Reshaping a minibinder against a DUF4296 protein

The target is a DUF4296 domain-containing protein from Ignavibacteria: MKPVKKDSKIILCSLILLFFSLSCNKNKLSEDVAVKVYVEKIVVEEKYATQPDSIVFYKSKIFSKYNTSEEALKLFMYDLGFKSEFWNNFFKKADEYLIQLKKDRVID

The starting design is an 81-residue minibinder: NPEEQARELLRKAREIVREVKASDDPDAIREKIKQKKSFVSQAQKLAETAPNKTASLELIGAQSPEVFLAKVILARKEAQQ

Structure prediction before any mutation:
Amino acid sequence: MKPVKKDSKIILCSLILLFFSLSCNKNKLSEDVAVKVYVEKIVVEEKYATQPDSIVFYKSKIFSKYNTSEEALKLFMYDLGFKSEFWNNFFKKADEYLIQLKKDRVID
Amino acid sequence: NPEEQARELLRKAREIVREVKASDDPDAIREKIKQKKSFVSQAQKLAETAPNKTASLELIGAQSPEVFLAKVILARKEAQQ
């Protein structure tokens, strides 16, 4: 009895810790990832401006690719607005990423 | 007062890029972005002479989602040429 109960509790605790770790990672948006998500989001919204269903579809693919959400990006951008030095650096990185997407012929 | 002049230039900078449309000619978009940079540069120069220069003045005028959108519109038009 003890080994089975002990193993079940250990497995349950491990699953809880793994789930908690995944939730924490999903809620933390790094600056480098935020730059990519932001830029790709704006490109999709502009490219498909007259096709709302396409915007929804491709935005969901972007968020899934980076394991994040539109809400996480909104919070990141809101917090960024209170940090003037980080605001300028963020858009500098966004400009650089857009240039790279042009070179890679992603922009059409 | 140099700070007030810098704020007015930053206001002009924000306004000029908000006028960018997807239908605009690429040269017109480039000119609007160039004019925005000129206004920001003039404002930064004035802010450097002010006794109480603030980083928030530079933040509000220099970069924005609207400027970035204008750059995306321009990049797409250039890719189609």

The site is mostly helical. Target residues Y38, V39, I42, F91, A94 and L98 form a hydrophobic patch, flanked by the charges of E46, D95 and K102, and the surface continues along the target's stretch from M77 to N88. The binder lays its third helix across this site, with its F68 on the patch and its K71, R76 and E78 forming salt bridges to target D95, E46 and K102, respectively.

All structures and effects on binding described here are computed predictions, not laboratory measurements. Each step swaps one or more binder residues and is compared with the working design, the best one so far.

Step 1. A22L/Q80R is expected to hurt. Binder position 22, in the first helix, only grazes target E46 with either side chain. Near the binder's C-terminus, Q80 hydrogen-bonds to the backbone of target D108, whereas arginine hardly makes contact. That lost bond may explain the setback, though neither swap is tested alone.

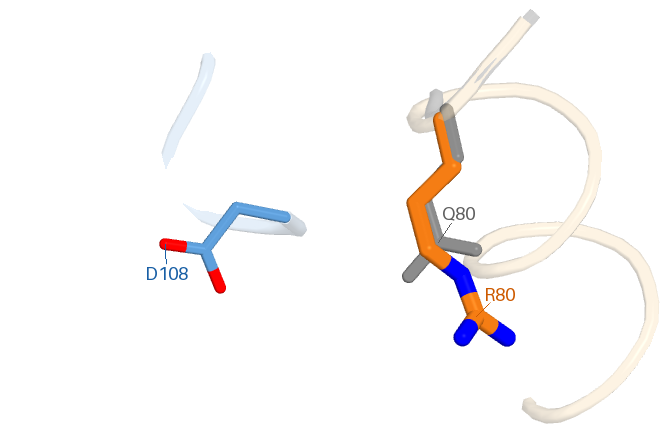
Q80R beside target D108, with the old side chain in gray, the new one in orange and the target in blue. Dashes in these pictures mark polar contacts in a single prediction; the text goes by what most predictions agree on, which may be fewer bonds.

Step 2. For L59E/A62G/F68Y, the predicted effect is strongly negative, and the binder cannot be placed reliably. In the working design, L59 rests on target S84, A62 has no lasting contact and F68 occupies the hydrophobic patch. A new charge, a helix-loosening glycine and a hydroxyl in nonpolar surroundings could each contribute.

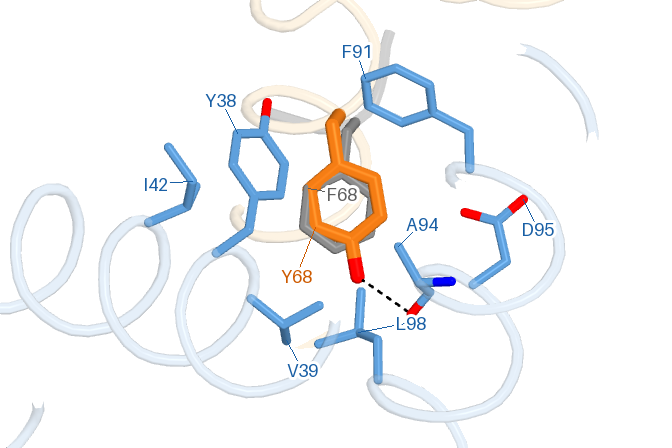
F68Y among target Y38, V39, I42, F91, A94, D95 and L98.

Step 3. A55T/Q63D/S64V is expected to hurt. Binder Q63 makes a backbone hydrogen bond to target W87 and lies against N88 and F91, but aspartate holds no steady contact, and neither does the new T55. V64 settles against target F91, while binder V72 loses target E46. The gain apparently does not cover the losses.

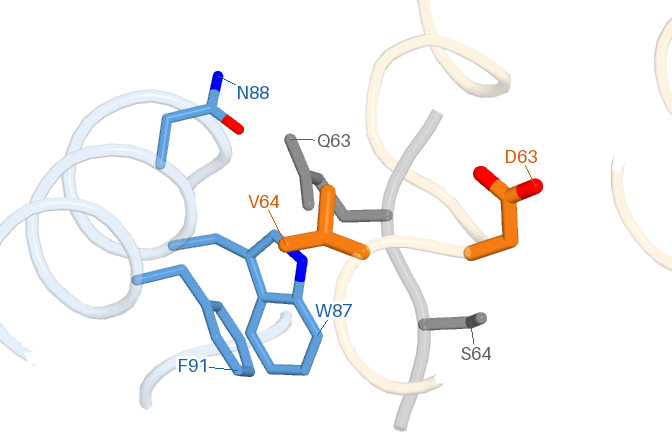
Q63D/S64V near target W87, N88 and F91, with the old binder laid onto the new pose.

Step 4. K71Y/Q80H is expected to hurt badly, leaving the binding mode uncertain. Tyrosine cannot reproduce the salt bridge from binder K71 to target D95, and histidine may miss the hydrogen bond from Q80 to the backbone of target D108. Either loss could matter.

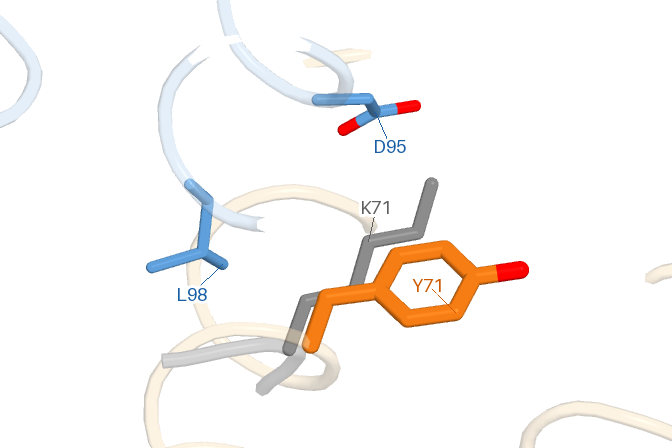
K71Y near target D95 and L98, with the variant laid onto the earlier design's pose.

Step 5. Q63I/R76E has a large negative predicted effect and yields no dependable pose. Binder R76 pairs with target E46 and lies along K47 and I107, so glutamate there would probably face a like charge. Isoleucine also replaces the polar Q63 beside target W87, N88 and F91, which leaves the cause unresolved.

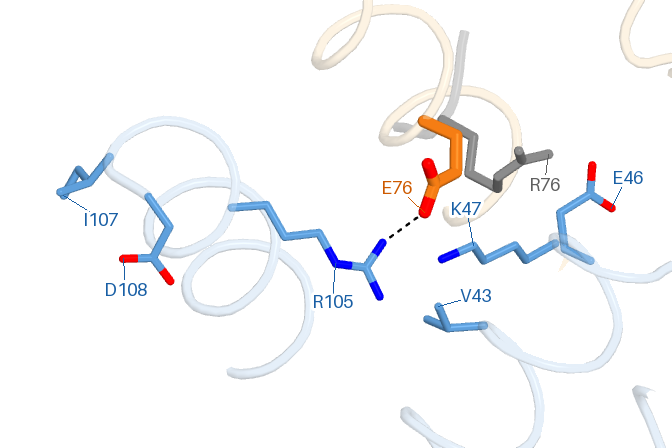
R76E with target V43, E46, K47, R105, I107 and D108.

Step 6. With Q63W/F68L/K71H, the predicted effect is strongly negative. The new contacts cannot be trusted, but the old ones suggest reasons. Leucine offers the target's hydrophobic patch less surface than phenylalanine, mostly neutral histidine is a poor partner for target D95, and tryptophan may crowd target W87 and F91.

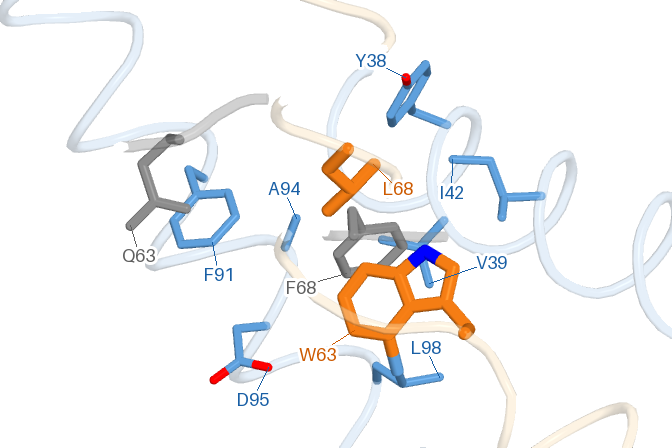
Q63W/F68L with target Y38, V39, I42, F91, A94, D95 and L98.

Step 7. F68P/I73Y is expected to hurt greatly, and no clear binding mode emerges. Proline removes the ring that sits on the target's hydrophobic patch and probably distorts the binder's third helix. Tyrosine adds bulk where binder I73 meets target E46.

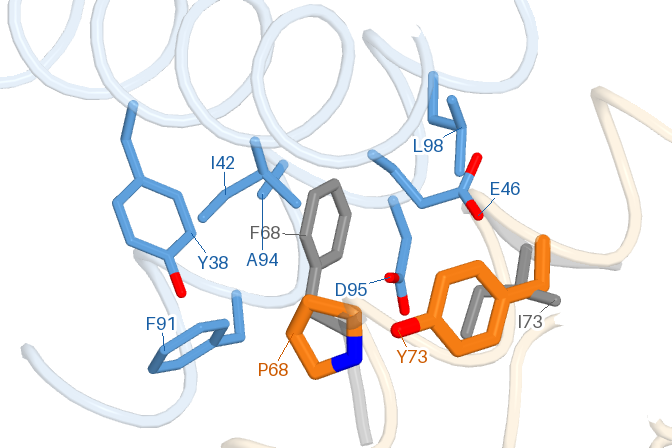
F68P/I73Y near target Y38, I42, E46 and F91, with the variant laid onto the earlier design's pose.

Step 8. The predicted effect of L59Y/K71Y is strongly negative, with the binder's placement in doubt. A large ring replaces L59 beside target S84, and the charge facing target D95 disappears. K71Y also appears in step 4, which casts suspicion on it without isolating it. The starting sequence remains the working design.

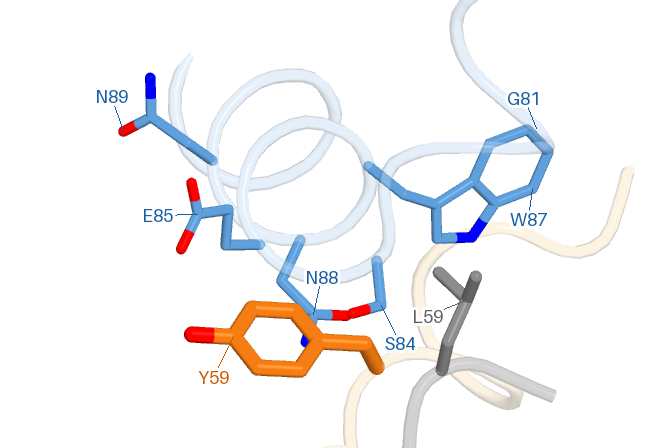
L59Y near target G81, S84, W87 and N88, with the variant laid onto the earlier design's pose.

Step 9. S64R/P65Q is expected to help greatly. Binder S64 only brushes target W87 and F91, whereas arginine hydrogen-bonds to N88 and lies against F91. P65 sits on target W87 and F91, while glutamine reaches Y38 and M77. Elsewhere, binder E48 gains a hydrogen bond to target S84 as L59 leaves it, and binder Q63 loses its hold on target W87 and F91. Longer side chains and the removal of a helical proline may both contribute. Both swaps enter the working design.

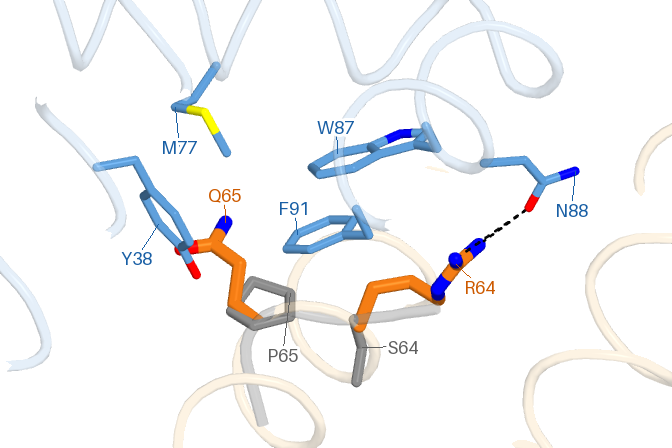
S64R/P65Q with target Y38, M77, W87, N88 and F91.

Step 10. For A75Y, the predicted effect is positive. Alanine and tyrosine both lie against target L98 and K102, so no new partner explains the gain. The ring plausibly covers more of the leucine and of the lysine's nonpolar stem. Y75 is carried forward.

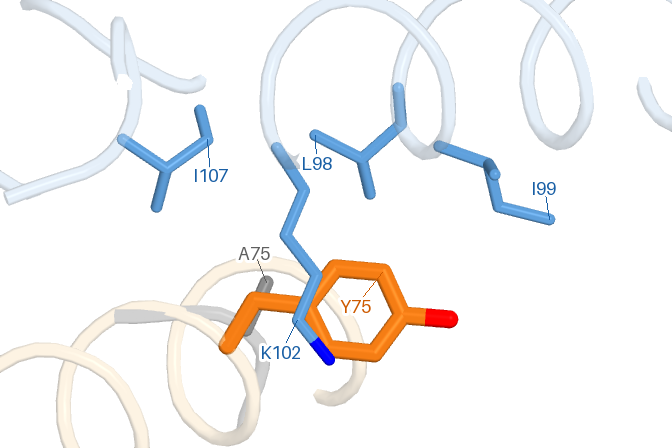
A75Y beside target L98, I99, K102 and I107.

Step 11. K71R/I73T is expected to hurt. Arginine keeps the salt bridge to target D95 and adds contact with L98, while threonine trades packing against target E46 for a hydrogen bond. These contacts do not explain the decline, although threonine's weaker preference for helices could play a part.

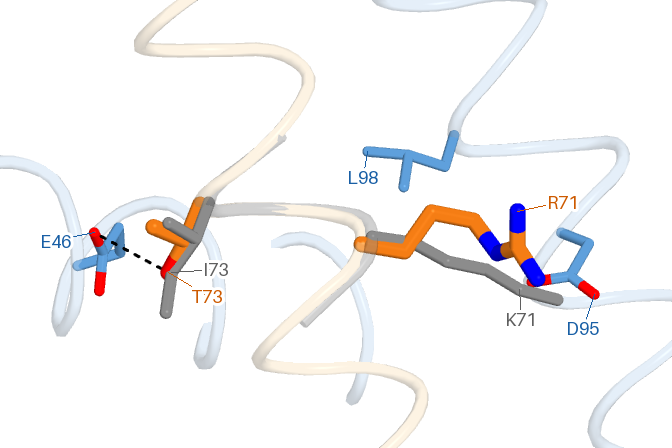
K71R/I73T with target E46, D95 and L98.

Step 12. E58R is expected to make little difference. Binder E58 leans on target F82, and arginine keeps that contact while extending to Y78. The extra reach seems to add little by itself, and the swap is not kept.

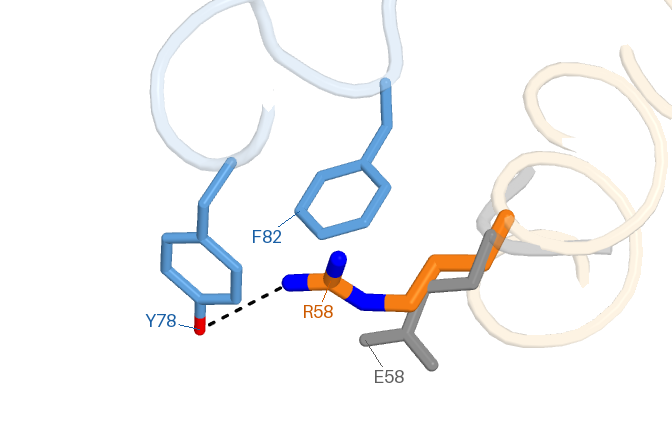
E58R beside target Y78 and F82.

Step 13. L69K/I73Q has a negative predicted effect. Binder L69 only skims target I42 and E46, whereas lysine presses against I42. Glutamine retains the contact with target E46 and adds a hydrogen bond. Placing a charge beside a hydrophobic residue may cost more than these contacts return, and, as in step 11, losing the nonpolar I73 may matter too.

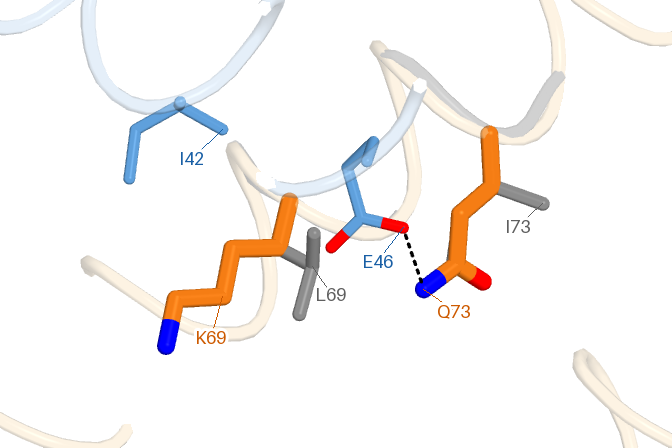
L69K/I73Q beside target I42 and E46.

Step 14. The predicted effect of L69I is about neutral. Isoleucine sits more closely against target I42 and E46 than leucine does, but exchanging similar hydrophobic side chains here appears to matter little. The working design keeps L69.

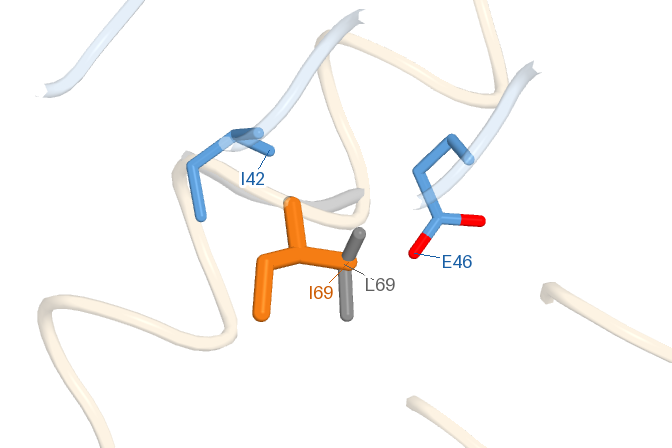
L69I beside target I42 and E46.

Step 15. Q65L/F68W/R76Q is expected to hurt severely, and the complex has no reliable arrangement. In the working design, Q65 touches target Y38, M77 and F91, while R76 lies along target E46, K47 and I107 and hydrogen-bonds to the D108 backbone. Those contacts are put at risk, and tryptophan may be too large for the space binder F68 fills.

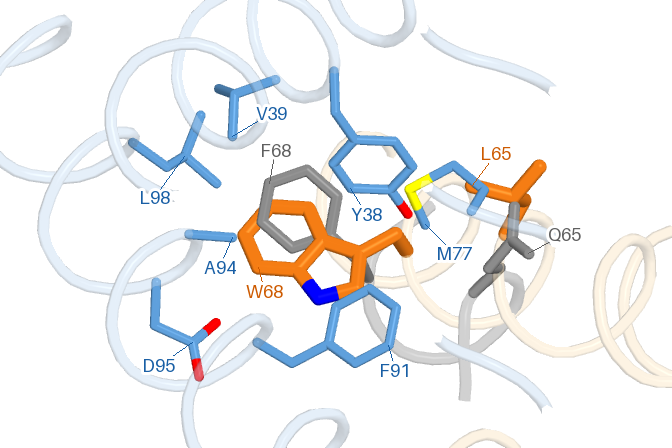
Q65L/F68W with target Y38, V39, M77, F91, A94, D95 and L98.

Step 16. For F68Y alone, the predicted effect is strongly negative. Tyrosine stays on the target's hydrophobic patch, gaining contact with D95 and a hydrogen bond to the A94 backbone, but it loses I42. The hydroxyl probably shifts the ring or is costly to bury. This swap could therefore account for much of step 2, and it shows that a new hydrogen bond need not improve a design.

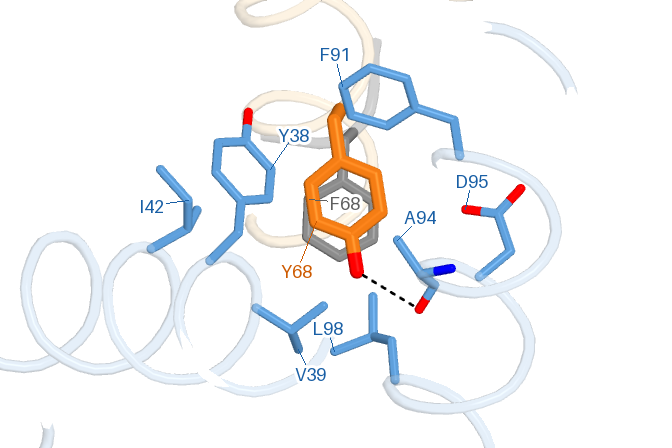
F68Y with target Y38, V39, I42, F91, A94, D95 and L98.

Step 17. T54E/L57S/E58R is expected to help. Binder L57 scarcely reaches target G81 and F82. Serine nestles against target K83, hydrogen-bonds to the backbones of G81 and S84, and bonds to W87 through both backbone and side chain. Position 58 moves from target F82 to Y78 and G81, with a hydrogen bond to the Y78 backbone. Position 54 stays on target F82, and binder Q65 loses target Y38. Because E58R alone is neutral, the serine's network is a plausible source of the gain, though it is not isolated. All three swaps are kept.

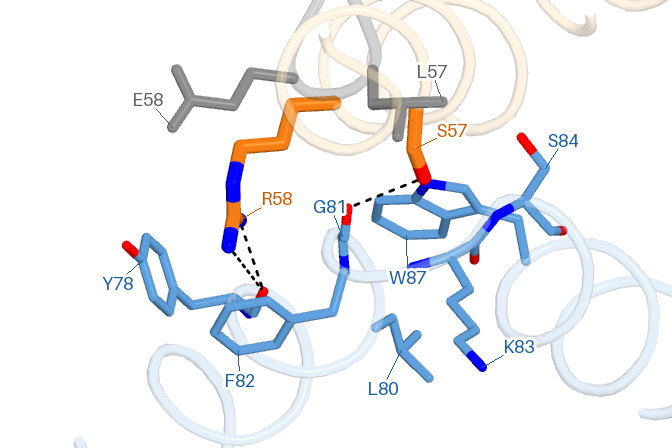
L57S/E58R with target Y78, G81, F82, K83, S84 and W87.

Step 18. S57Q/R58F/R64F has a negative predicted effect. Glutamine makes only glancing contact where binder S57 was hydrogen-bonded. F58 lies on target Y78, G81 and F82, and F64 on target W87, N88 and F91, but the arginines' bonds to the Y78 backbone and N88 are gone. Aromatic packing seems not to repay the combined polar losses.

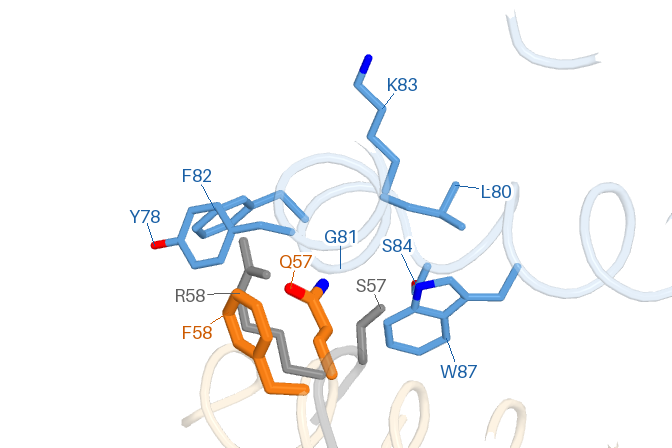
S57Q/R58F with target Y78, G81, F82, K83, S84 and W87.

Step 19. S57V/E78D is expected to hurt greatly. Valine touches target S84 and keeps the backbone hydrogen bond to W87, but has no hydroxyl for the serine's other bonds. The shorter aspartate loses the salt bridge to target K102, and binder Q80 releases the backbone of target D108. New contacts from binder Q65, L69 and Y75 to target Y38, E46 and I99, respectively, apparently fail to compensate.

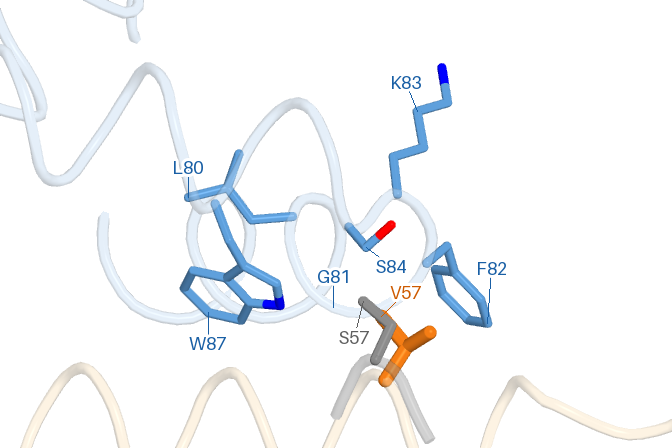
S57V with target L80, G81, F82, K83, S84 and W87.

The best design is that of step 17, which carries T54E/L57S/E58R/S64R/P65Q/A75Y and is predicted to be far better than the start, with a confidently modelled interface: NPEEQARELLRKAREIVREVKASDDPDAIREKIKQKKSFVSQAQKLAETAPNKEASSRLIGAQRQEVFLAKVILYRKEAQQ

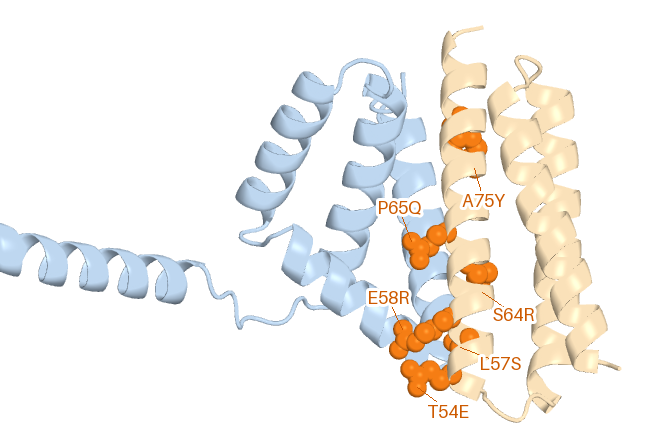
The whole final complex, with the target in pale blue, the binder in pale orange and side chains that differ from the start as orange spheres.

For this target, the predictions favor a helix with a hydrophobic center and polar contacts toward both ends. At the center, they favor phenylalanine at binder position 68, against target Y38, V39, I42, F91, A94 and L98, with the unvaried binder V72 alongside. They also favor tyrosine at position 75, over target L98 and K102. Single swaps support the choices at both 68 and 75.

The polar preferences rest on combined swaps and are less certain. At one end, the predictions favor a small hydroxyl at binder position 57 for target G81, S84 and W87, arginine at 64 for target N88 and F91, and glutamine at 65 for target M77. Toward the other, they favor keeping binder K71 and E78 opposite target D95 and K102, and binder R76 and Q80 within reach of the target's D108 backbone. They disfavor a hydroxyl on the ring at 68, as well as combinations that resize that residue, remove the positive charge at 71 or 76, make position 73 polar or enlarge S57.